# Mutational analysis of a nanobody modelled against a Chitinimonas acyl-CoA thioesterase

An exposed β-sheet surface that mixes acidic, basic and nonpolar side chains poses a difficult chemical problem. A binder must bury the nonpolar groups while accommodating the charges around them, many of which are already well satisfied by water. The site examined here, on an acyl-CoA thioesterase from Chitinimonas, was a surface of this kind, and the binder was a nanobody (VHH). All complexes were computed, and every binding outcome is a prediction drawn from them, not a measurement.

Target sequence (possibly a single domain): MSHTLHKTVCTFHCDAYGHVNNARYLEFLDEARQSLTDLAWFGSQGIMVVVSRIDIRYVRPAKLGDTLAIETELIELGERHGVLQQLISRDGKTVAMADVTVACLSASSPRPLQLDGELRTRFEAMRKG

Starting nanobody: QVQLQESGGGLVQAGGSLRLSCAASGRTDFIDIIGWYRQAPGKERELVATINDADELKYADSVRGRFTIARDNAKNTVYLQMNSLNPEDTAVYYCNAIRIRVRTGKTTHYWGQGTQVTVSS

This is the structural model for those sequences.
């Protein structure tokens, strides 16, 4: 399953020079992950999907008026974590790329949940291919 | 899950030119580096030319000034223009794509099947 979110850069994303602030890229990545995630189902299970780590590389700046494509793919699925690779591009050229580590939390558990059963199936659905 | 298909190889006289093409398909969005390697009989595969996701180019010293790498992102295709060919350029030319994990720097290589270039004297 392939997932692409399109986003237009607006004035409130930018610094005084018209360039996207680095923190805004993390918000774009978050929006893309949310569009892929069935929040209603996770909420019905009392499960919160959280980010524990983001490793991001900035390649090219984005500017006011750019149309960005944000693509998301699961690249690793462990016992208690998943890693999503996310690419932000403009006109087929890389703007930024990130590895985003996610986990699932429940109010009744002091540690991340094991990713098994239906939970694991939903994560696997985020793989490309 | 990246497939690479080379074309444009063949027989050419010394001093001649050839243009190789490499069409990429599959999950091409995450390719960090794409380019060309070559392997002459009895020798190890060697880098010829690459282009990364920041449009930075790299050439082997033996081809600098004679070969040019270019990318057409709309067609997911990379080209190698080979001019002033000499018999030492005879080799199988392989398209190569590299995906680099952001956190660790770990590389995954994808290779095409190769295309033969033969330069006669």
């Amino acid at each position: 399953m392939s997932h692409t979110l399109h986003k237009t850069v607006c004035t409130f994303h930018c610094d005084a020079y018209g360039h996207v602030n680095n923190a805004r890229y993390l918000e774009f990545l978050d929006e893309a992950r949310q569009s892929l995630t069935d929040l209603a189902w996770f909420g019905s299970q009392g499960i919160m999907v959280v980010v524990s780590r983001i490793d991001i590389r900035y390649v090219r700046p984005a500017k006011l008026g750019d149309t960005l494509a944000i693509e998301t793919e699961l690249i690793e699925l462990g016992e208690r974590h998943g890693v999503l690779q996310q690419l932000i591009s403009r006109d087929g050229k890389t703007v930024a790329m990130a590895d985003v580590t996610v986990a699932c939390l429940s109010a009744s558990s002091p540690r991340p949940l094991q990713l098994d059963g239906e939970l694991r199936t939903r994560f696997e659905a985020m793989r490309k291919g | 899950q990246v497939q690479l298909q080379e074309s444009g190889g063949g027989l050419v006289q010394a001093g001649g030119s050839l243009r190789l093409s490499c069409a990429a398909s599959g999950r091409t969005d995450f390719i960090d580096i794409i380019g060309w390697y070559r392997q002459a009989p009895g020798k190890e595969r060697e880098l010829v030319a690459t282009i990364n996701d920041a449009d930075e180019l790299k050439y082997a010293d033996s081809v600098r000034g004679r070969f040019t790498i270019a990318r057409d992102n709309a067609k997911n295709t990379v080209y190698l223009q080979m001019n002033s060919l000499n018999p030492e350029d005879t080799a199988v030319y392989y398209c190569n794509a590299i995906r680099i994990r952001v956190r660790t720097g770990k590389t995954t290589h994808y290779w095409g099947q190769g295309t033969q270039v033969t330069v006669s004297s």

Residues were numbered sequentially along each chain, not by an antibody convention. Each mutant was built on, and compared with, the best design so far, termed the working design. The starting nanobody could not be placed reliably on the target.

## D55E

Binder Asp55, in CDR2, was lengthened to glutamate; without a reliable pose, it had no assignable partner. The mutation was predicted to hurt binding and was discarded. The mutant's placement was also uncertain, so no contact could explain the result.

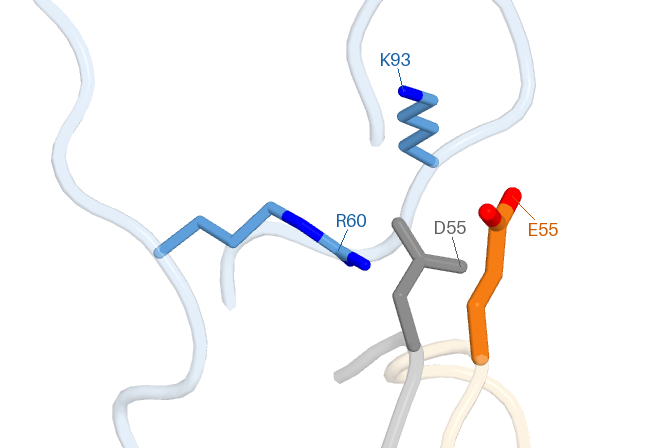
D55E near target Arg60 and Lys93, with the old side chain gray, the new one orange and target residues blue. Throughout, dashed lines are the polar contacts of just the one model drawn; the discussion ignores those that don't recur across predictions.

## D32I and V102E

This mutant removed a charge at binder Asp32 (CDR1) and added one at Val102 (CDR3), neither of which had defined contacts. The predicted binding call was a loss, and the starting sequence was retained. The pose remained unresolved, and the two effects could not be separated.

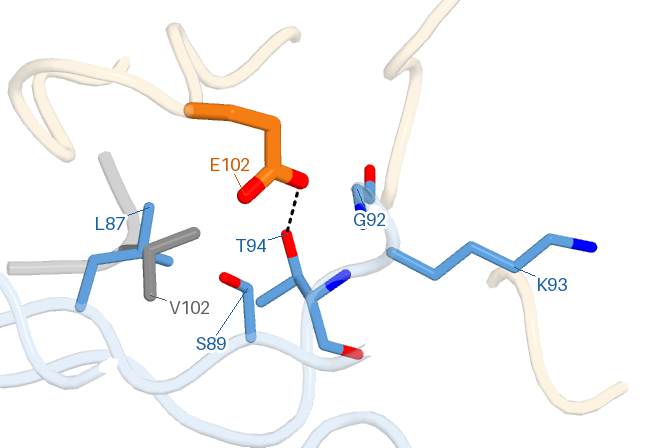
V102E near target Leu87, Ser89, Lys93 and Thr94, with the old binder laid onto the new pose.

## D29S

Binder Asp29, a CDR1 residue with no established partner, became serine. The model indicated a greatly strengthened interface, and this mutant became the working design. The nanobody now adopted a well-defined pose, with Ser29 hydrogen-bonded to target Glu71. An aspartate there would probably have repelled the glutamate, whereas a small neutral hydroxyl could donate a hydrogen bond to it.

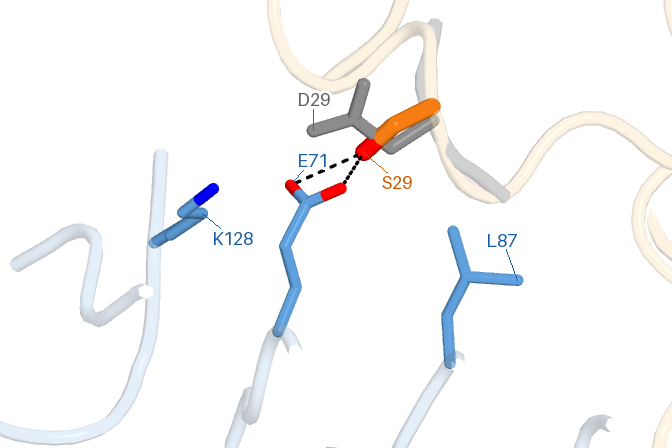
D29S with target Glu71, Leu87 and Lys128.

## R27H and R103H

Two binder arginines became histidine. Arg27 (CDR1) had formed a salt bridge with target Glu73 and lain against Lys128, hydrogen-bonding to its backbone. Arg103 (CDR3) had rested on target Asp55 and the like-charged Arg53, with a backbone hydrogen bond to Asp99. The pair was predicted to impair binding and was dropped.

His27 still touched Lys128 but offered Glu73 only a hydrogen bond. His103 kept its contacts and added hydrogen bonds to target Arg53 and Asp55. These gains may not have repaid the lost salt bridge, although neither mutation was isolated.

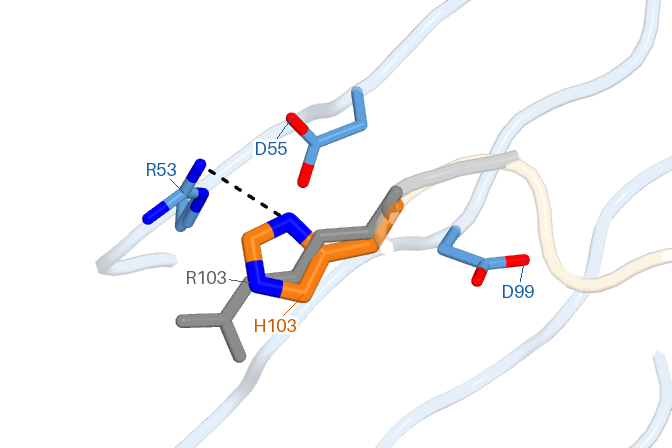
R103H with target Arg53, Asp55 and Asp99.

## V102T and T107E

Binder Val102 had packed against target Asp55, Ile56, Met97, Ala98 and Asp99, while Thr107 made no persistent contact. For their replacement by threonine and glutamate, the computed call was a loss in binding, and neither was kept.

Thr102 preserved a backbone hydrogen bond to target Asp99 but no longer packed on Met97, Ala98 or Asp99. Exchanging a methyl for a hydroxyl plausibly suited this partly nonpolar patch poorly. Glu107 stayed clear of the target, though its charge could have contributed.

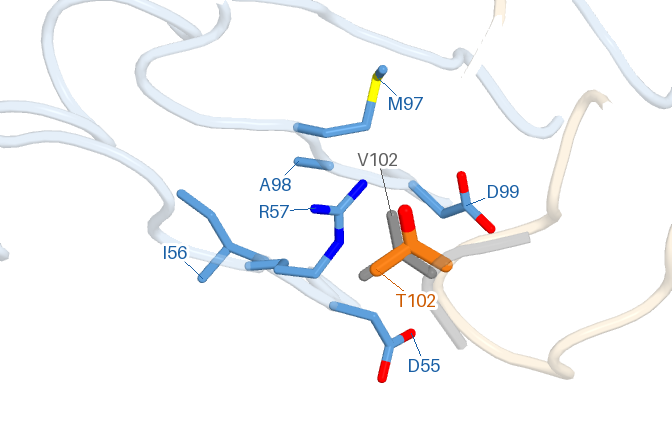
V102T with target Asp55, Ile56, Met97, Ala98 and Asp99.

## F30Y

Binder Phe30 (CDR1), which had spread across target Glu71, Glu73, Gln85, Gln86, Leu87 and Met97, gained a hydroxyl. In the model this weakened the interface, so phenylalanine was retained.

Tyr30 touched only Gln85, Leu87 and Met97. Elsewhere, binder Arg99 lost its salt bridge to target Glu73, and binder Arg71 approached the like-charged target Arg60. The hydroxyl apparently shifted the ring and, with it, the wider interface.

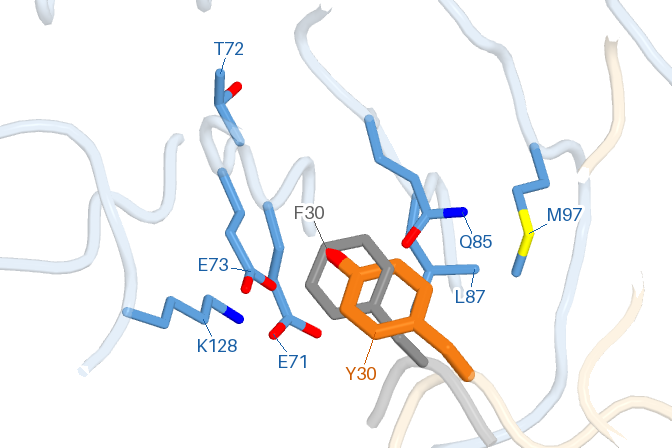
F30Y with target Glu71, Glu73, Gln85, Leu87 and Met97.

## F30N and R103N

Asparagine replaced both the broadly packed binder Phe30 and Arg103, the neighbour of target Arg53 and Asp55. Binding was predicted to suffer, and the mutant was set aside.

Asn30 hydrogen-bonded to target Gln85 but packed only there and on Met97, and binder Ser29 lost its bond to Glu71. Asn103 lay against target Asp55 and Asp99, clear of Arg53. Reduced coverage at position 30 was a plausible, though unisolated, cause.

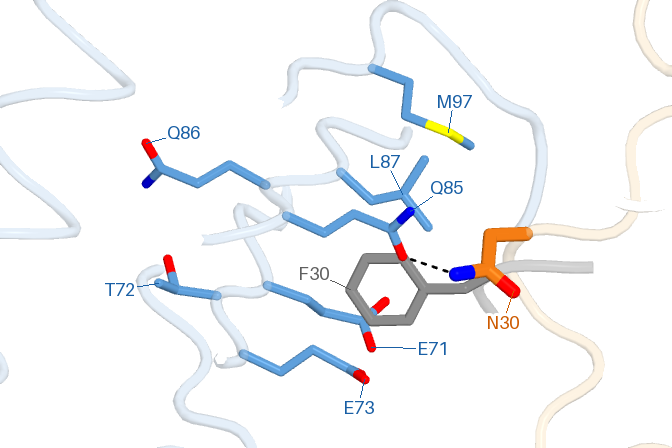
F30N with target Glu71, Glu73, Gln85, Leu87 and Met97.

## S29L

Binder Ser29, the hydrogen-bond partner of target Glu71, became leucine. The predicted call was a large loss in binding, and serine was kept. The mutant no longer had a dependable pose. Leucine could not donate the side-chain hydrogen bond and probably crowded the carboxylate with nonpolar bulk.

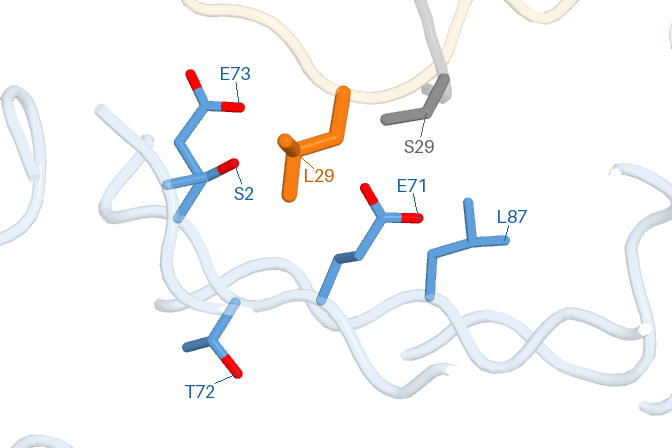
S29L with target Ser2, Glu71, Glu73 and Leu87.

## R27W and R103M

Hydrophobic residues replaced binder Arg27, paired with target Glu73, and Arg103, which lay on target Arg53 and Asp55. The modelled interface was much weaker, and both mutations were rejected.

Trp27 rested on target Lys128 and Gly129, having left Glu73 entirely, while Met103 maintained the packing and backbone bond of its predecessor. As with histidine at position 27, the missing salt bridge was a likely contributor, but a cost at position 103 could not be excluded.

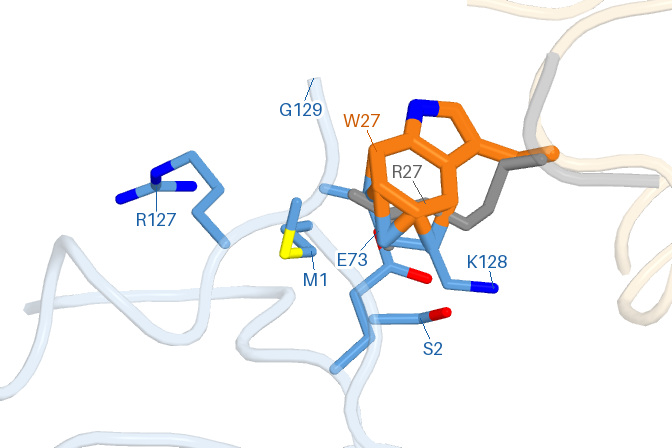
R27W with target Glu73, Arg127, Lys128 and Gly129.

## F30I and D53H

Isoleucine replaced binder Phe30, removing the ring from target Leu87, Met97 and their neighbours. Histidine replaced binder Asp53 (CDR2), which had made a salt bridge with target Arg57, a backbone hydrogen bond with Arg60 and a contact with Thr94. The combination was predicted to hurt binding severely and was abandoned. No reliable pose remained, and the loss of the flat ring, the charge or both could have been responsible.

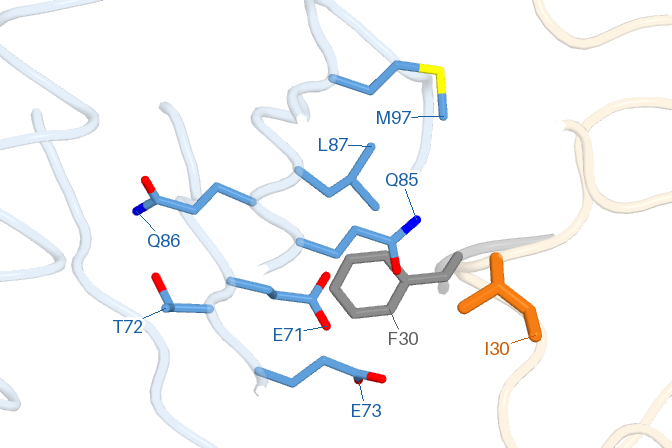
F30I with target Glu71, Glu73, Gln85, Leu87 and Met97.

## I100E and T107R

Opposite charges were introduced in CDR3, at binder Ile100, which had only grazed target Gln85, and at Thr107, which lacked a lasting contact. The computed binding call was a gain, and both mutations entered the working design.

Glu100 made a backbone hydrogen bond to target Gln85, Arg107 remained out of contact, and binder Arg27 lost its bond to the Lys128 backbone. A better-seated loop was one possible explanation, but the contacts did not establish which mutation mattered.

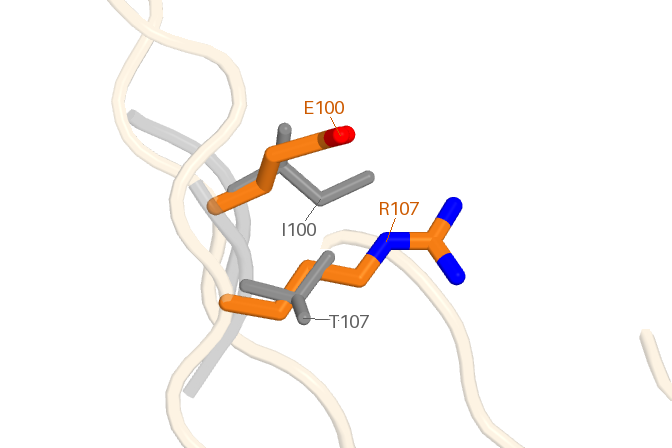
I100E and T107R, with no target residue close enough to be drawn.

## S29R and F30S

Binder Ser29, bonded to target Glu71, became arginine, and the adjacent Phe30, packed around Leu87 and Met97, became serine. The model indicated a sharply weakened interface, so the working design was unchanged.

Arg29 formed a salt bridge with target Glu71 and a hydrogen bond with Ser89, but Ser30 offered only a hydrogen bond to Gln85. The new polar contacts apparently could not replace the ring's packing, although arginine's own effect remained unknown.

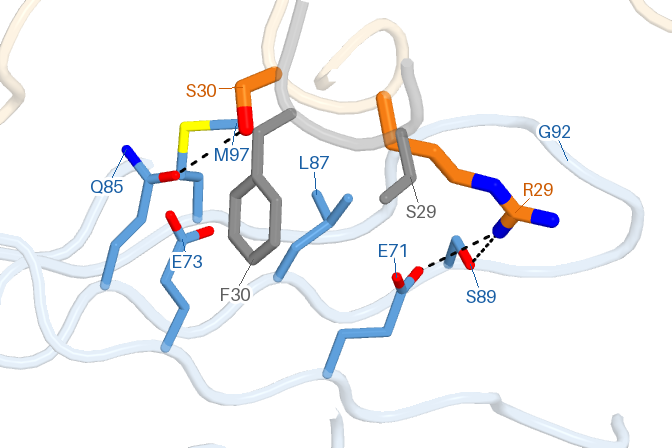
F30S and S29R with target Glu71, Gln85, Leu87, Ser89 and Met97.

## F30Q

Glutamine alone replaced binder Phe30, the residue spanning target Glu71, Glu73, Gln85, Gln86, Leu87 and Met97. This was predicted to reduce binding greatly and was not adopted.

Gln30 touched and hydrogen-bonded to target Glu73 and Gln85 but lost the remaining contacts, including Leu87 and Met97. Together with the tyrosine result, this suggested that the site rewarded a closely fitted nonpolar ring over added hydrogen bonding.

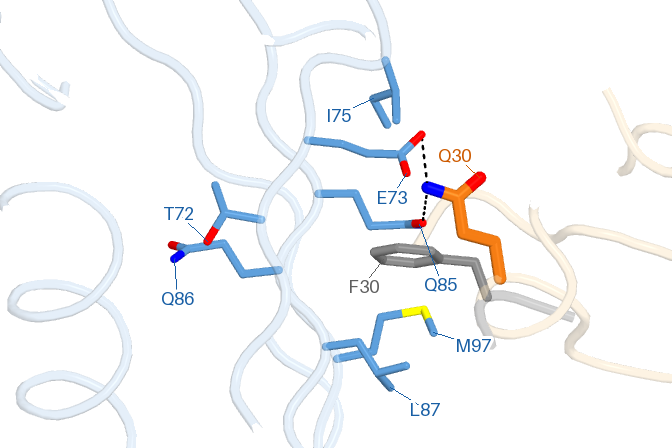
F30Q with target Glu73, Gln85, Leu87 and Met97.

## I31L and D32K

Binder Ile31, which had no consistent contact, became leucine, and Asp32, salt-bridged to target Arg57, became lysine. The predicted call was a gain in binding, and both were carried forward.

Leu31 also made no stable contact, while Lys32 packed against target Arg57 despite their like charges. The contacts did not readily explain the improvement. Packing by the lysine's long chain or a change in CDR1 shape may have helped, and the former salt bridge appeared dispensable.

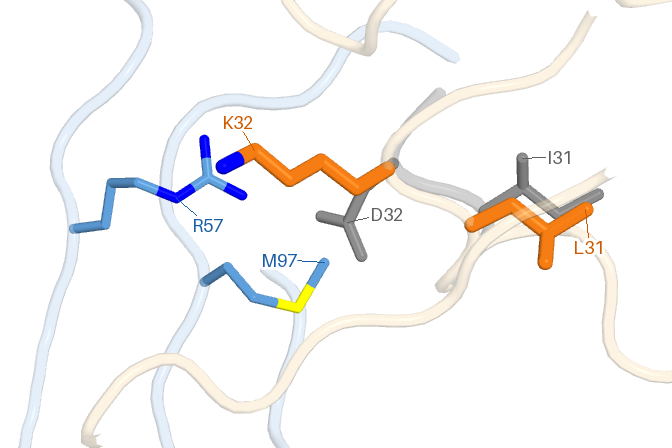
D32K and I31L with target Arg57 and Met97.

## R103Y

Tyrosine replaced binder Arg103, which had lain on target Arg53 and Asp55 and bonded through its backbone to Asp99. The modelled interface weakened, and arginine was retained.

Tyr103 preserved the packing and removed the like-charge pairing, but the backbone hydrogen bond disappeared. That loss may have mattered here, although the earlier paired mutants at this position had kept the bond and still fared worse.

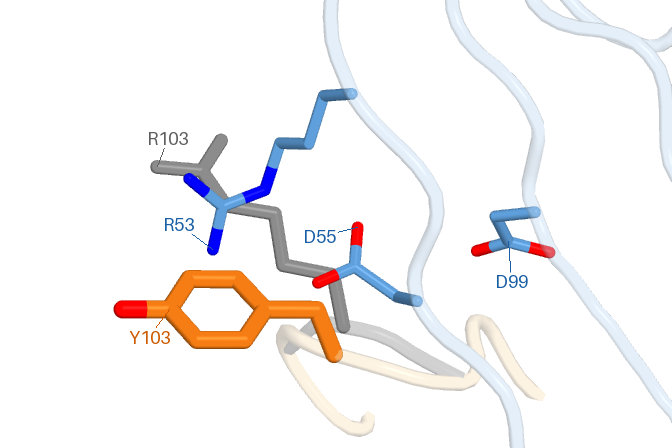
R103Y with target Arg53, Asp55 and Asp99.

## K32N and D53G

Both binder residues engaging target Arg57 were shortened: Lys32, which packed against it, and Asp53, which formed the salt bridge and also touched Thr94. Binding was predicted to fall steeply, and the pair was discarded.

Asn32 merely brushed target Met97, and Gly53 kept only the backbone bond to Arg60. Binder Glu100 formed a new salt bridge with Arg57, which apparently did not compensate for the combined losses.

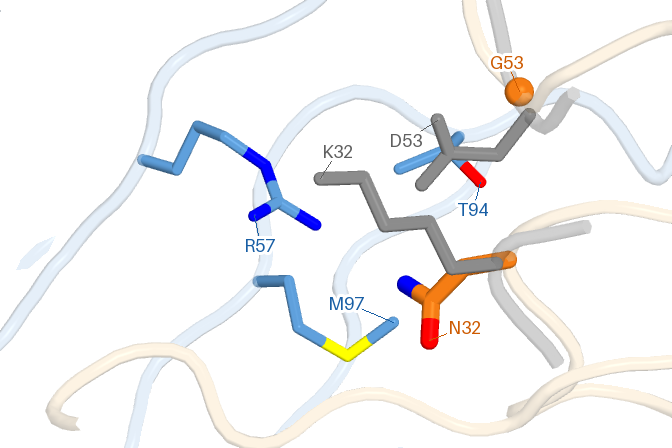
D53G and K32N with target Arg57, Thr94 and Met97.

## S29Y and D55S

Binder Ser29, bonded to target Glu71, became tyrosine, and binder Asp55, salt-bridged to target Arg60, became serine. The computed call was a large loss in binding, and neither was retained.

Tyr29 leaned on Glu71 without hydrogen-bonding, Ser55 made no lasting contact, and binder Asp53 lost its salt bridge to target Arg57. Polar anchoring was thus reduced in both CDR1 and CDR2, and either change may have contributed.

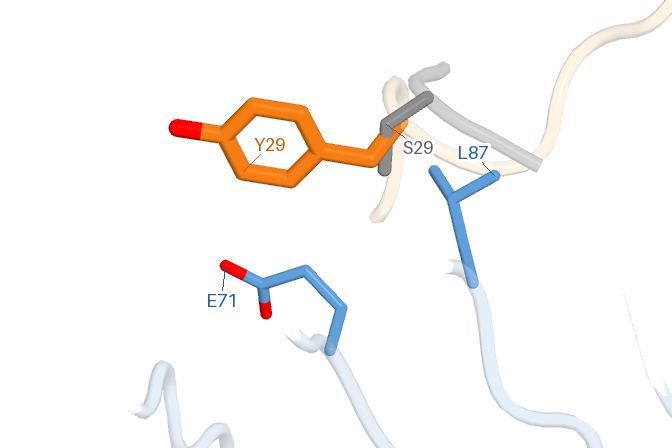
S29Y with target Glu71 and Leu87.

## Final design and preferences of the site

The best design combined D29S, I31L, D32K, I100E and T107R. It had a confidently modelled interface and was predicted to bind far better than the starting nanobody.

Final sequence: QVQLQESGGGLVQAGGSLRLSCAASGRTSFLKIIGWYRQAPGKERELVATINDADELKYADSVRGRFTIARDNAKNTVYLQMNSLNPEDTAVYYCNAIRERVRTGKRTHYWGQGTQVTVSS

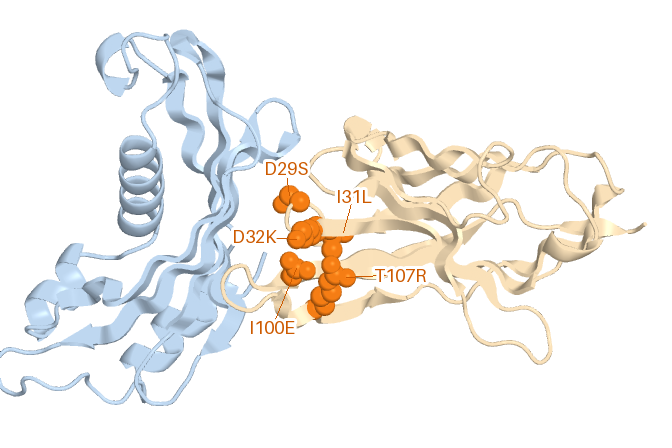
The final complex, with the target pale blue, the binder pale orange and side chains differing from the start shown as orange spheres.

The clearest preferences lay in CDR1. The predictions favored a small hydrogen-bond donor at binder position 29, facing target Glu71, and phenylalanine at position 30, covering Leu87, Met97 and the adjoining polar side chains. They disfavored acidic or bulky nonpolar residues at 29, and every replacement tried at 30, even tyrosine.

Complementary charges surrounded this core. Binder Arg27 and Arg99 paired with target Glu73, and binder Arg101 with target Glu76 and Asp99, although positions 99 and 101 were never varied. Binder Asp53 and Asp55 paired with target Arg57 and Arg60, respectively. In CDR3, the predictions favored nonpolar Val102 against target Ile56, Met97 and Ala98, and arginine at 103, both bonded through their backbones to target Asp99. The evidence for Arg27, Asp53, Asp55 and Val102 came largely from paired mutations and was less certain.

Overall, the predictions argued against trading packing or these salt bridges for extra hydrogen bonds. They tolerated like charges at binder Lys32 and Arg103, where long side chains also packed against the target.